Researcher: The target is the Lysobacter flagellar basal body rod protein FlgB: MSSEITIDAVRLALGMQEMQARVASTNIANANRPGAQALRVNFSALQQSLGDIASGSGSGDMASELLDAEAALQSAGPIVSGLPINLDQEVGSMVIAGTRYQALGEALSRQFGLMRLAISGRS

The starting design is a 78-residue minibinder: DDDDENSPLGPSNRRAIRKVIELYKKTGKKTEDYSPEDQEKHARIAIKIIVAIVNGDSPEVIDSLYDELRKFLERATA

This is the structural model for those sequences.
């Protein structure tokens, strides 16, 4: 239960960074097309859901709150922003997303390995 | 497990993580075997760390969250 919830939360956070990087990469590829509009993602609902889970202020158990967070990730985008593409901003966004993706892996992957090791210590 | 100079985590964060890893090893207890209260508390601390990383919070904030996790593990496995 606890390890499953934590793993799901990490997967959602990694998915968030992957989506941001993919949208930024798409904008970079389109940056020199006339009239191209930047794609955006809106993670505010996901950030709210994760914050509620972290603080214990959510309205249900943690598993149901993670399902809401999953839906929030699915609805984050991409959306057409109506704004022109700013190449420097898109490159910066892609670098930040990659950095956070790597940080999540480094910060938490050994913890999950140890939780899984305790489970698989029987084998 | 040598320090990675290209790591996005600061040296203090990596040291804090190693302390927590030693506590997980020492206990040998699965998080699934904690009391329901402790399972929930553990998950919340882990999610606070995830949120801090996603928000780009400072190494000092991440250190304090790993310190919170360390204290929890010391109590839960004492």

Where does it sit?

Modeller: Binder helix 3 lies along a mostly hydrophobic helical surface that includes target Ala9, Val10, Ile53, Ala54 and Leu104. An early binder loop and helices 2 and 4 meet the target between Gln102 and Met115. All structures and outcomes here are computed predictions, unverified by measurement.

Researcher: Does the p.Ile21Met variant bind more tightly than its parent, the best design so far?

Modeller: No, about as tightly in the prediction. In helix 2, methionine keeps isoleucine's contact with target Arg110 but loses Leu114. The parent stays.

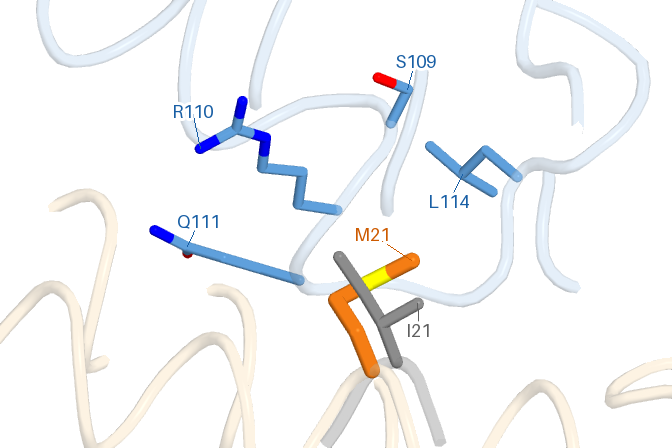
The p.Ile21Met substitution, old side chain gray and new orange, with target Arg110 and Leu114 in blue. Here and below, any dashes link polar atoms that lie close in one sampled model; some don't hold up in repeat predictions, and the text doesn't count them.

Researcher: Would p.Lys25Gln + p.Glu32Asp + p.Ala43Lys + p.Val54Trp strengthen the grip?

Modeller: No, the predicted grip is far weaker, with no reliable pose. Binder Val54 normally rests against target Met16 and Leu104, where tryptophan may be too bulky, though the other substitutions could contribute.

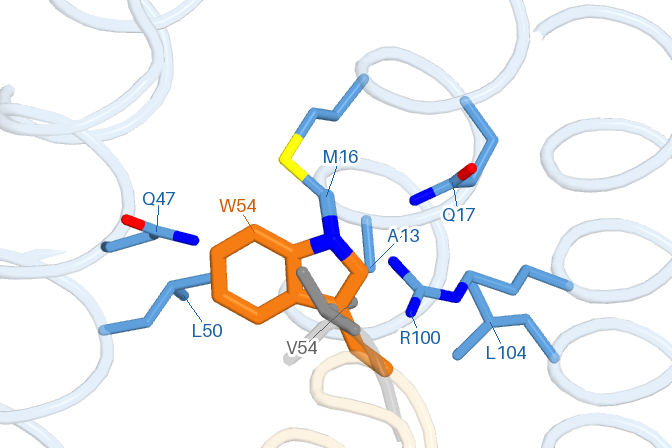
The p.Val54Trp site with target Met16, Arg100 and Leu104.

Researcher: How does p.Asp1Glu + p.Pro8Asp + p.Ile50Leu + p.Gly56Tyr change affinity?

Modeller: It sharply lowers predicted affinity, and the binder cannot be placed confidently. In the parent, Pro8 touches target Gln102 and Ala103, while Ile50 nestles among target Ala9, Val10, Leu104 and Leu108. Either fit might suffer, but no cause is isolated.

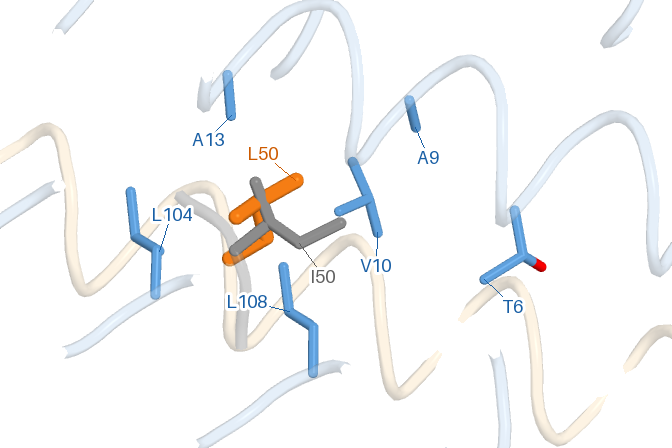
The p.Ile50Leu site with target Ala9, Val10, Leu104 and Leu108.

Researcher: Does p.Val20Ile bind more tightly?

Modeller: No, less tightly, as modelled. This helix 2 valine only grazes target Gln111, and isoleucine finds no steady partner. Those contacts don't explain the loss.

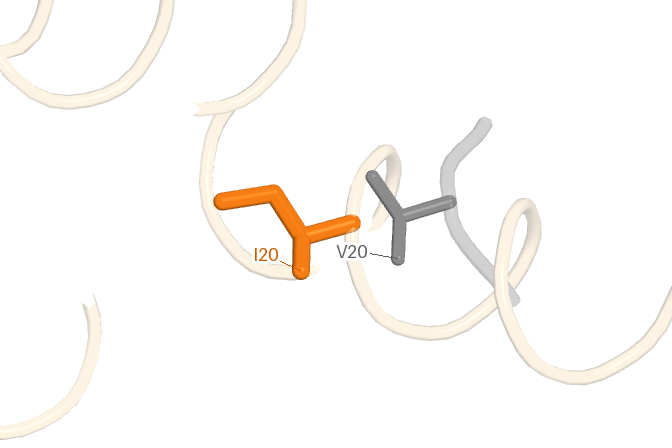
The p.Val20Ile substitution, with the old binder overlaid on the new pose.

Researcher: Would p.Ala43Val + p.Ile47Leu + p.Ile50Thr + p.Thr77Asn strengthen binding?

Modeller: No, predicted binding weakens greatly, leaving no trustworthy pose. Three substitutions alter the contact face of helix 3. Polar threonine in the hydrophobic seat of binder Ile50 is one plausible cause.

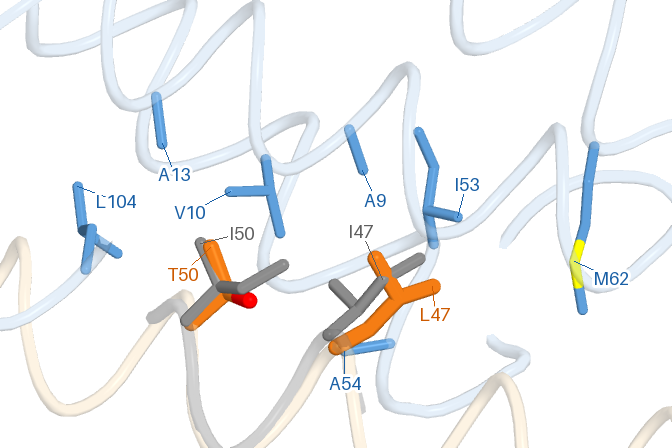
The p.Ile47Leu + p.Ile50Thr sites with target Ala9, Val10, Ile53 and Leu104.

Researcher: What does p.Ile47Tyr do to affinity?

Modeller: It is expected to lower it greatly. Binder Ile47 fits against target Ala9, Ile53 and Ala54. The variant has no dependable pose, but I infer that a large aromatic ring lacks room there.

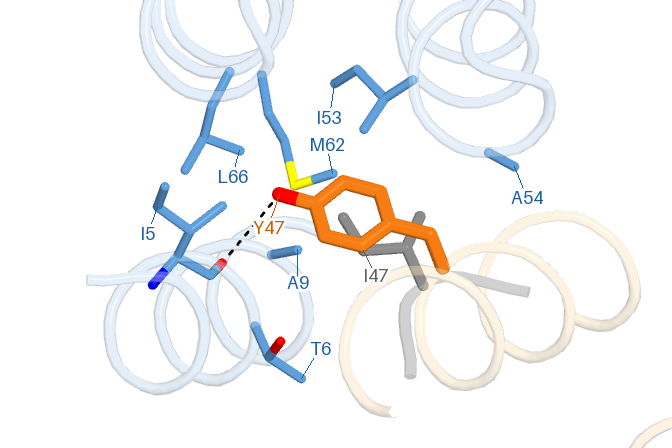
The p.Ile47Tyr site with target Ala9, Ile53 and Ala54.

Researcher: Is p.Ile53Gln a tighter binder?

Modeller: No, it is predicted to bind less tightly. This helix 3 isoleucine covers target Ala103 and Leu104, whereas glutamine retains only Leu104. A polar amide probably suits that nonpolar patch less well.

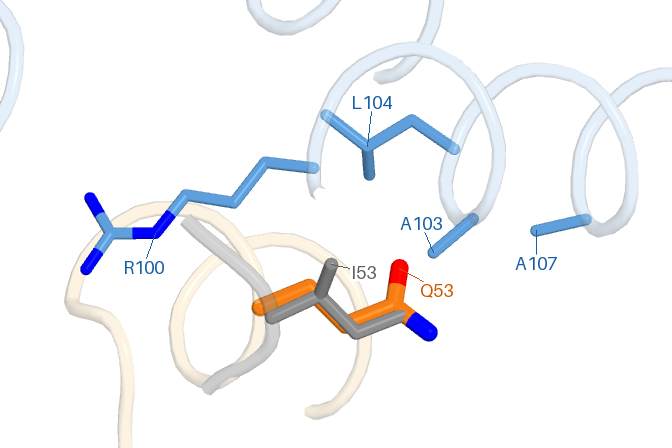
The p.Ile53Gln site with target Ala103 and Leu104.

Researcher: Would p.Asp1Glu + p.Ala43Gln + p.Ala46Ser + p.Ile47Met improve the grip?

Modeller: No, it weakens the modelled grip. Binder Met47 keeps isoleucine's partners, but Gln43 loses alanine's contact with target Met62, and binder Ser46 only brushes the target. Added polarity on helix 3 may be responsible, though the effects cannot be separated.

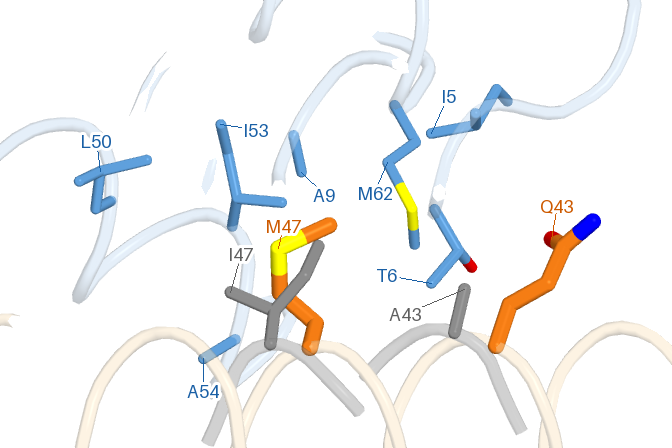
The p.Ala43Gln + p.Ile47Met sites with target Thr6, Ala9, Ile53 and Met62.

Researcher: How does p.Ala43Met + p.Arg44Tyr + p.Val54Thr + p.Tyr66Phe affect affinity?

Modeller: It lowers predicted affinity. Binder position 44 loses its hydrogen bond to the target Ile53 backbone, and position 66 loses those to target Gln111 and the Ala107 backbone. New packing, such as binder Met43 against target Ser2 and Ile5, apparently doesn't compensate.

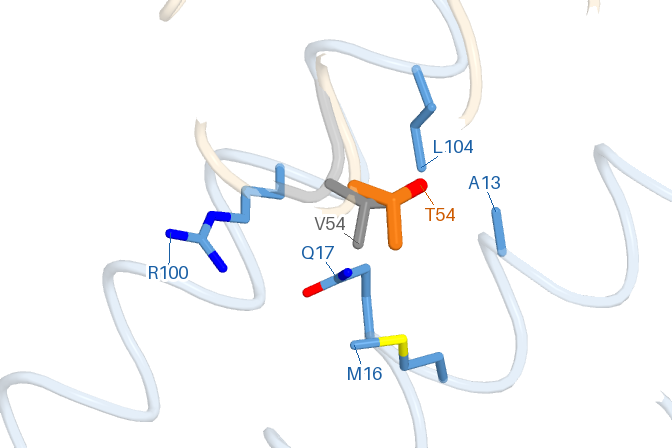
The p.Val54Thr site with target Ala13, Met16 and Arg100.

Researcher: Does p.Ile50Gln bind more tightly?

Modeller: No, far less tightly in the prediction. Glutamine gains a hydrogen bond to the target Val10 backbone but loses target Ala9 and Leu108. Burying an amide probably costs more than that bond repays.

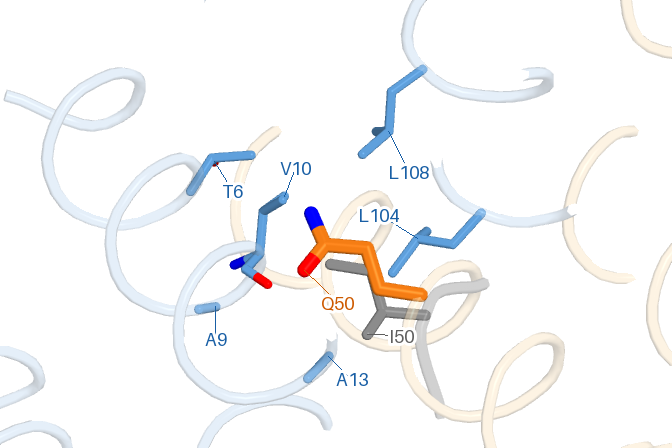
The p.Ile50Gln site with target Ala9, Val10, Leu104 and Leu108.

Researcher: Would p.Leu69Met strengthen binding?

Modeller: No, predicted binding stays roughly where it was. This helix 4 leucine hardly reaches target Gln111 and methionine makes no lasting contact, so little seems at stake.

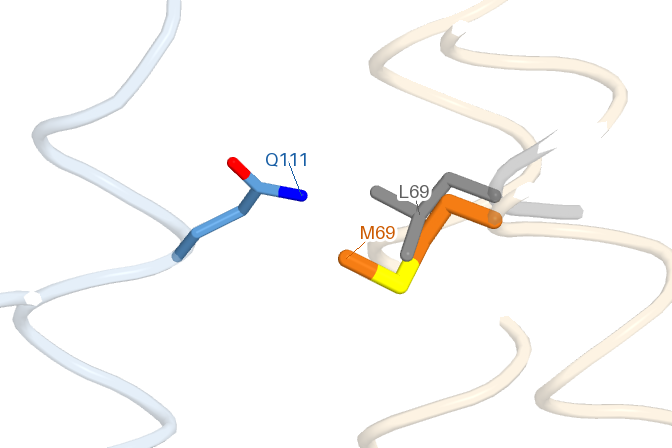
The p.Leu69Met site with target Gln111.

Researcher: How does p.Asp1Glu alone change affinity?

Modeller: It leaves computed affinity about unchanged. Neither acidic residue at the binder's tip engages the target steadily, suggesting that the earlier combinations containing it suffered from their other substitutions.

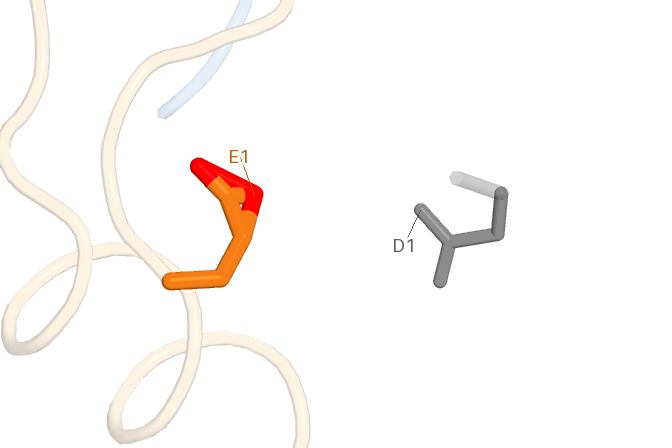
The p.Asp1Glu substitution, with the old binder overlaid on the new pose.

Researcher: Does p.Asp1Glu + p.Ile47Ala + p.Val54Ile + p.Leu69Glu bind more tightly?

Modeller: No, about as tightly, as modelled. The pose shifts, and binder Glu69 forms a salt bridge with target Arg110 and a hydrogen bond to Gln111. Binder Ile54 keeps valine's partners, but Ala47 loses target Ala9 and the early loop sheds contacts. Gains and losses may cancel. The starting design is still the parent.

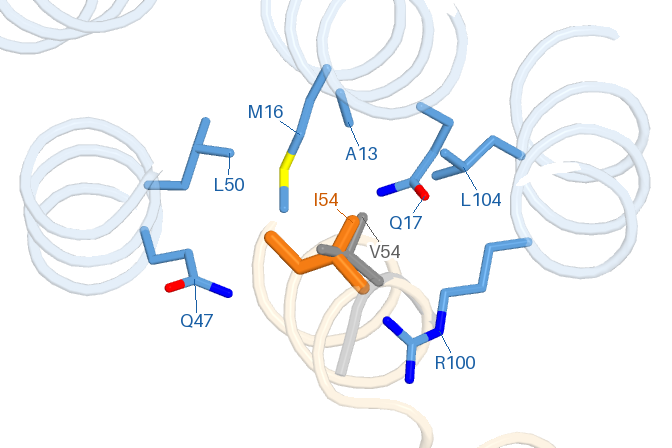
The p.Val54Ile site with target Met16, Arg100 and Leu104.

Researcher: Would p.Leu9Phe strengthen the grip?

Modeller: Yes, it greatly strengthens predicted binding, and this variant becomes the parent. The loop leucine touched target Ala103, Glu106 and Ala107, while phenylalanine touches only Ala103. Nearby, binder Asn6 gains a backbone hydrogen bond to target Gln102. The loop may settle better, but the contacts don't explain so large a gain.

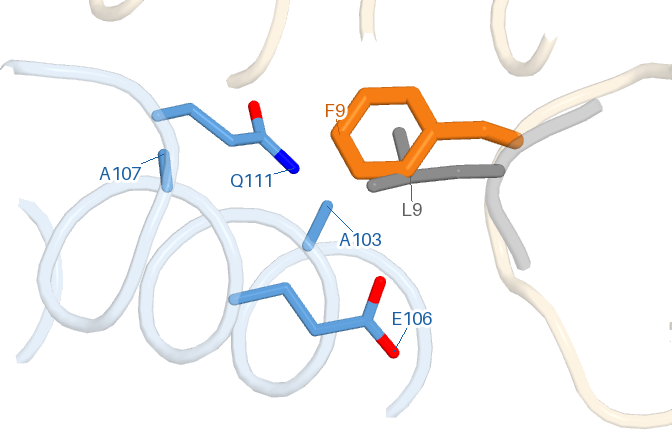
The p.Leu9Phe site with target Ala103, Glu106 and Ala107.

Researcher: How does p.Asn55Arg change affinity?

Modeller: Predicted affinity is about the same. At the end of helix 3, asparagine's hydrogen bond to target Gln47 gives way to glancing contacts with target Gln47 and Arg100. That bond seems dispensable, but the parent keeps asparagine.

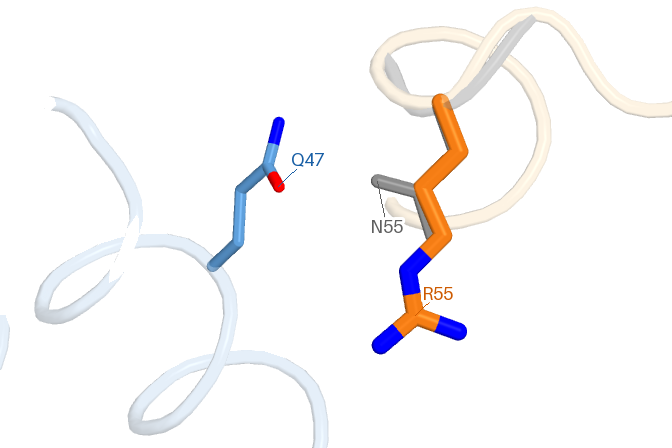
The p.Asn55Arg site with target Gln47.

Researcher: Does p.Pro8Phe + p.Ala43Ile + p.Val61Glu + p.Tyr66Met bind more tightly?

Modeller: Yes, more tightly in the prediction, and all four substitutions carry forward. The pose shifts: binder position 8 leaves the area of target Gln102 for Ala21, Arg22, Ser25 and Met94, and binder Phe9 moves onto target Gln17, Glu18 and Ala21. Binder Ile43 packs against target Ser2, Ile5 and Met62, where alanine made only faint contact. Binder Met66 gives up tyrosine's hydrogen bond but lies along target Ala107, Arg110 and Gln111, while binder position 61 stays clear. Broader hydrophobic packing may explain the gain, but no single substitution can be credited.

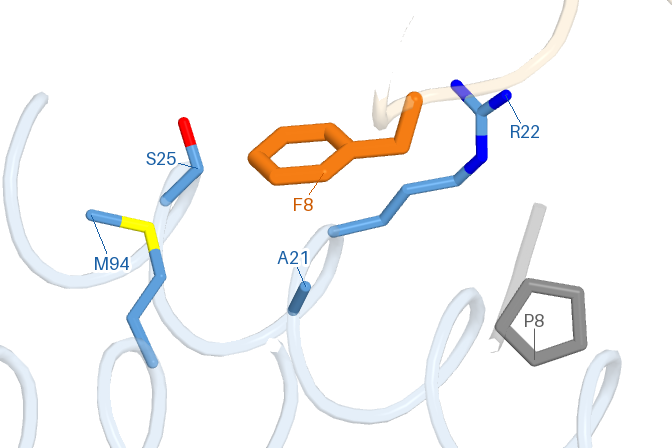
The p.Pro8Phe site with target Ala21, Arg22, Ser25 and Met94, the old binder overlaid on the new pose.

Researcher: Would p.Ile21Met strengthen this parent's grip?

Modeller: Yes, it strengthens predicted binding and is kept. Binder Ile21 now faces target Ile7 and Leu108, and methionine retains both while adding target Val10 and Arg11. The same substitution was neutral earlier, so its longer reach seems useful only in these new surroundings.

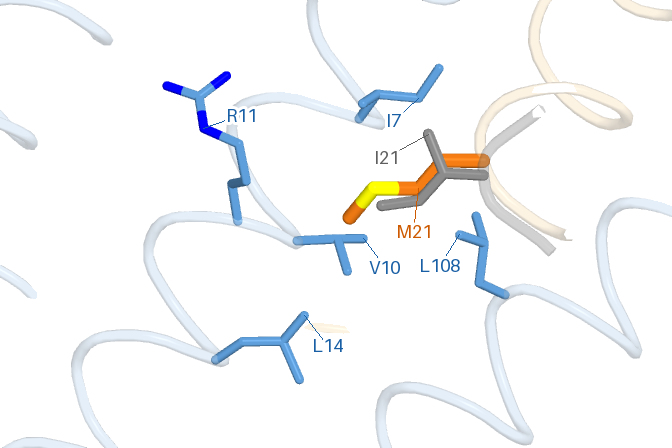
The p.Ile21Met site with target Ile7, Val10, Arg11 and Leu108.

Researcher: Which design is best overall?

Modeller: The one carrying p.Pro8Phe + p.Leu9Phe + p.Ile21Met + p.Ala43Ile + p.Val61Glu + p.Tyr66Met, predicted to bind far better than the start, with a confident interface: DDDDENSFFGPSNRRAIRKVMELYKKTGKKTEDYSPEDQEKHIRIAIKIIVAIVNGDSPEEIDSLMDELRKFLERATA

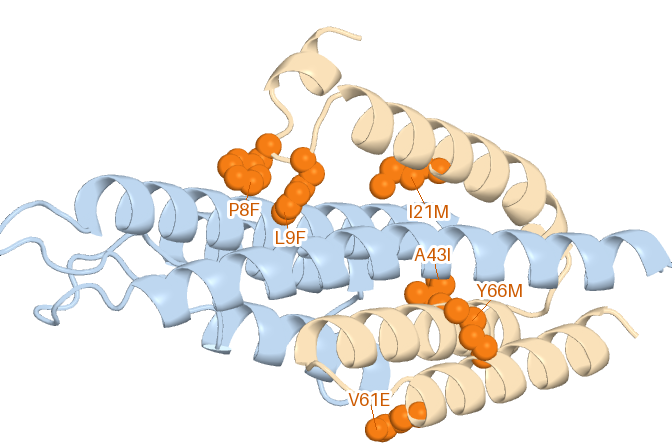
The final complex, target pale blue and binder pale orange, with side chains that differ from the start as orange spheres.

Researcher: What does this target want from a binder?

Modeller: The predictions favor an aliphatic face on binder helix 3, built from Ile47, Ile50, Ile53 and Val54. They favor phenylalanine at binder position 9, which ends up between target Gln17, Ala21 and Tyr101, and flexible methionine at position 21 once it faces target Ile7 and Val10. Binder Phe8, Ile43 and Met66 are supported only as part of a group. Binder Tyr24 also packs broadly, and Arg44 hydrogen-bonds to the target backbone, though neither is tested alone.

They disfavor glutamine at binder positions 50 and 53, tyrosine at 47 and isoleucine at 20. Ile50 looks especially worth keeping, since every variant replacing it fares far worse. On this surface, well-fitted hydrophobic side chains appear to matter more than an extra hydrogen bond, and a neutral substitution can be worth revisiting after the pose moves.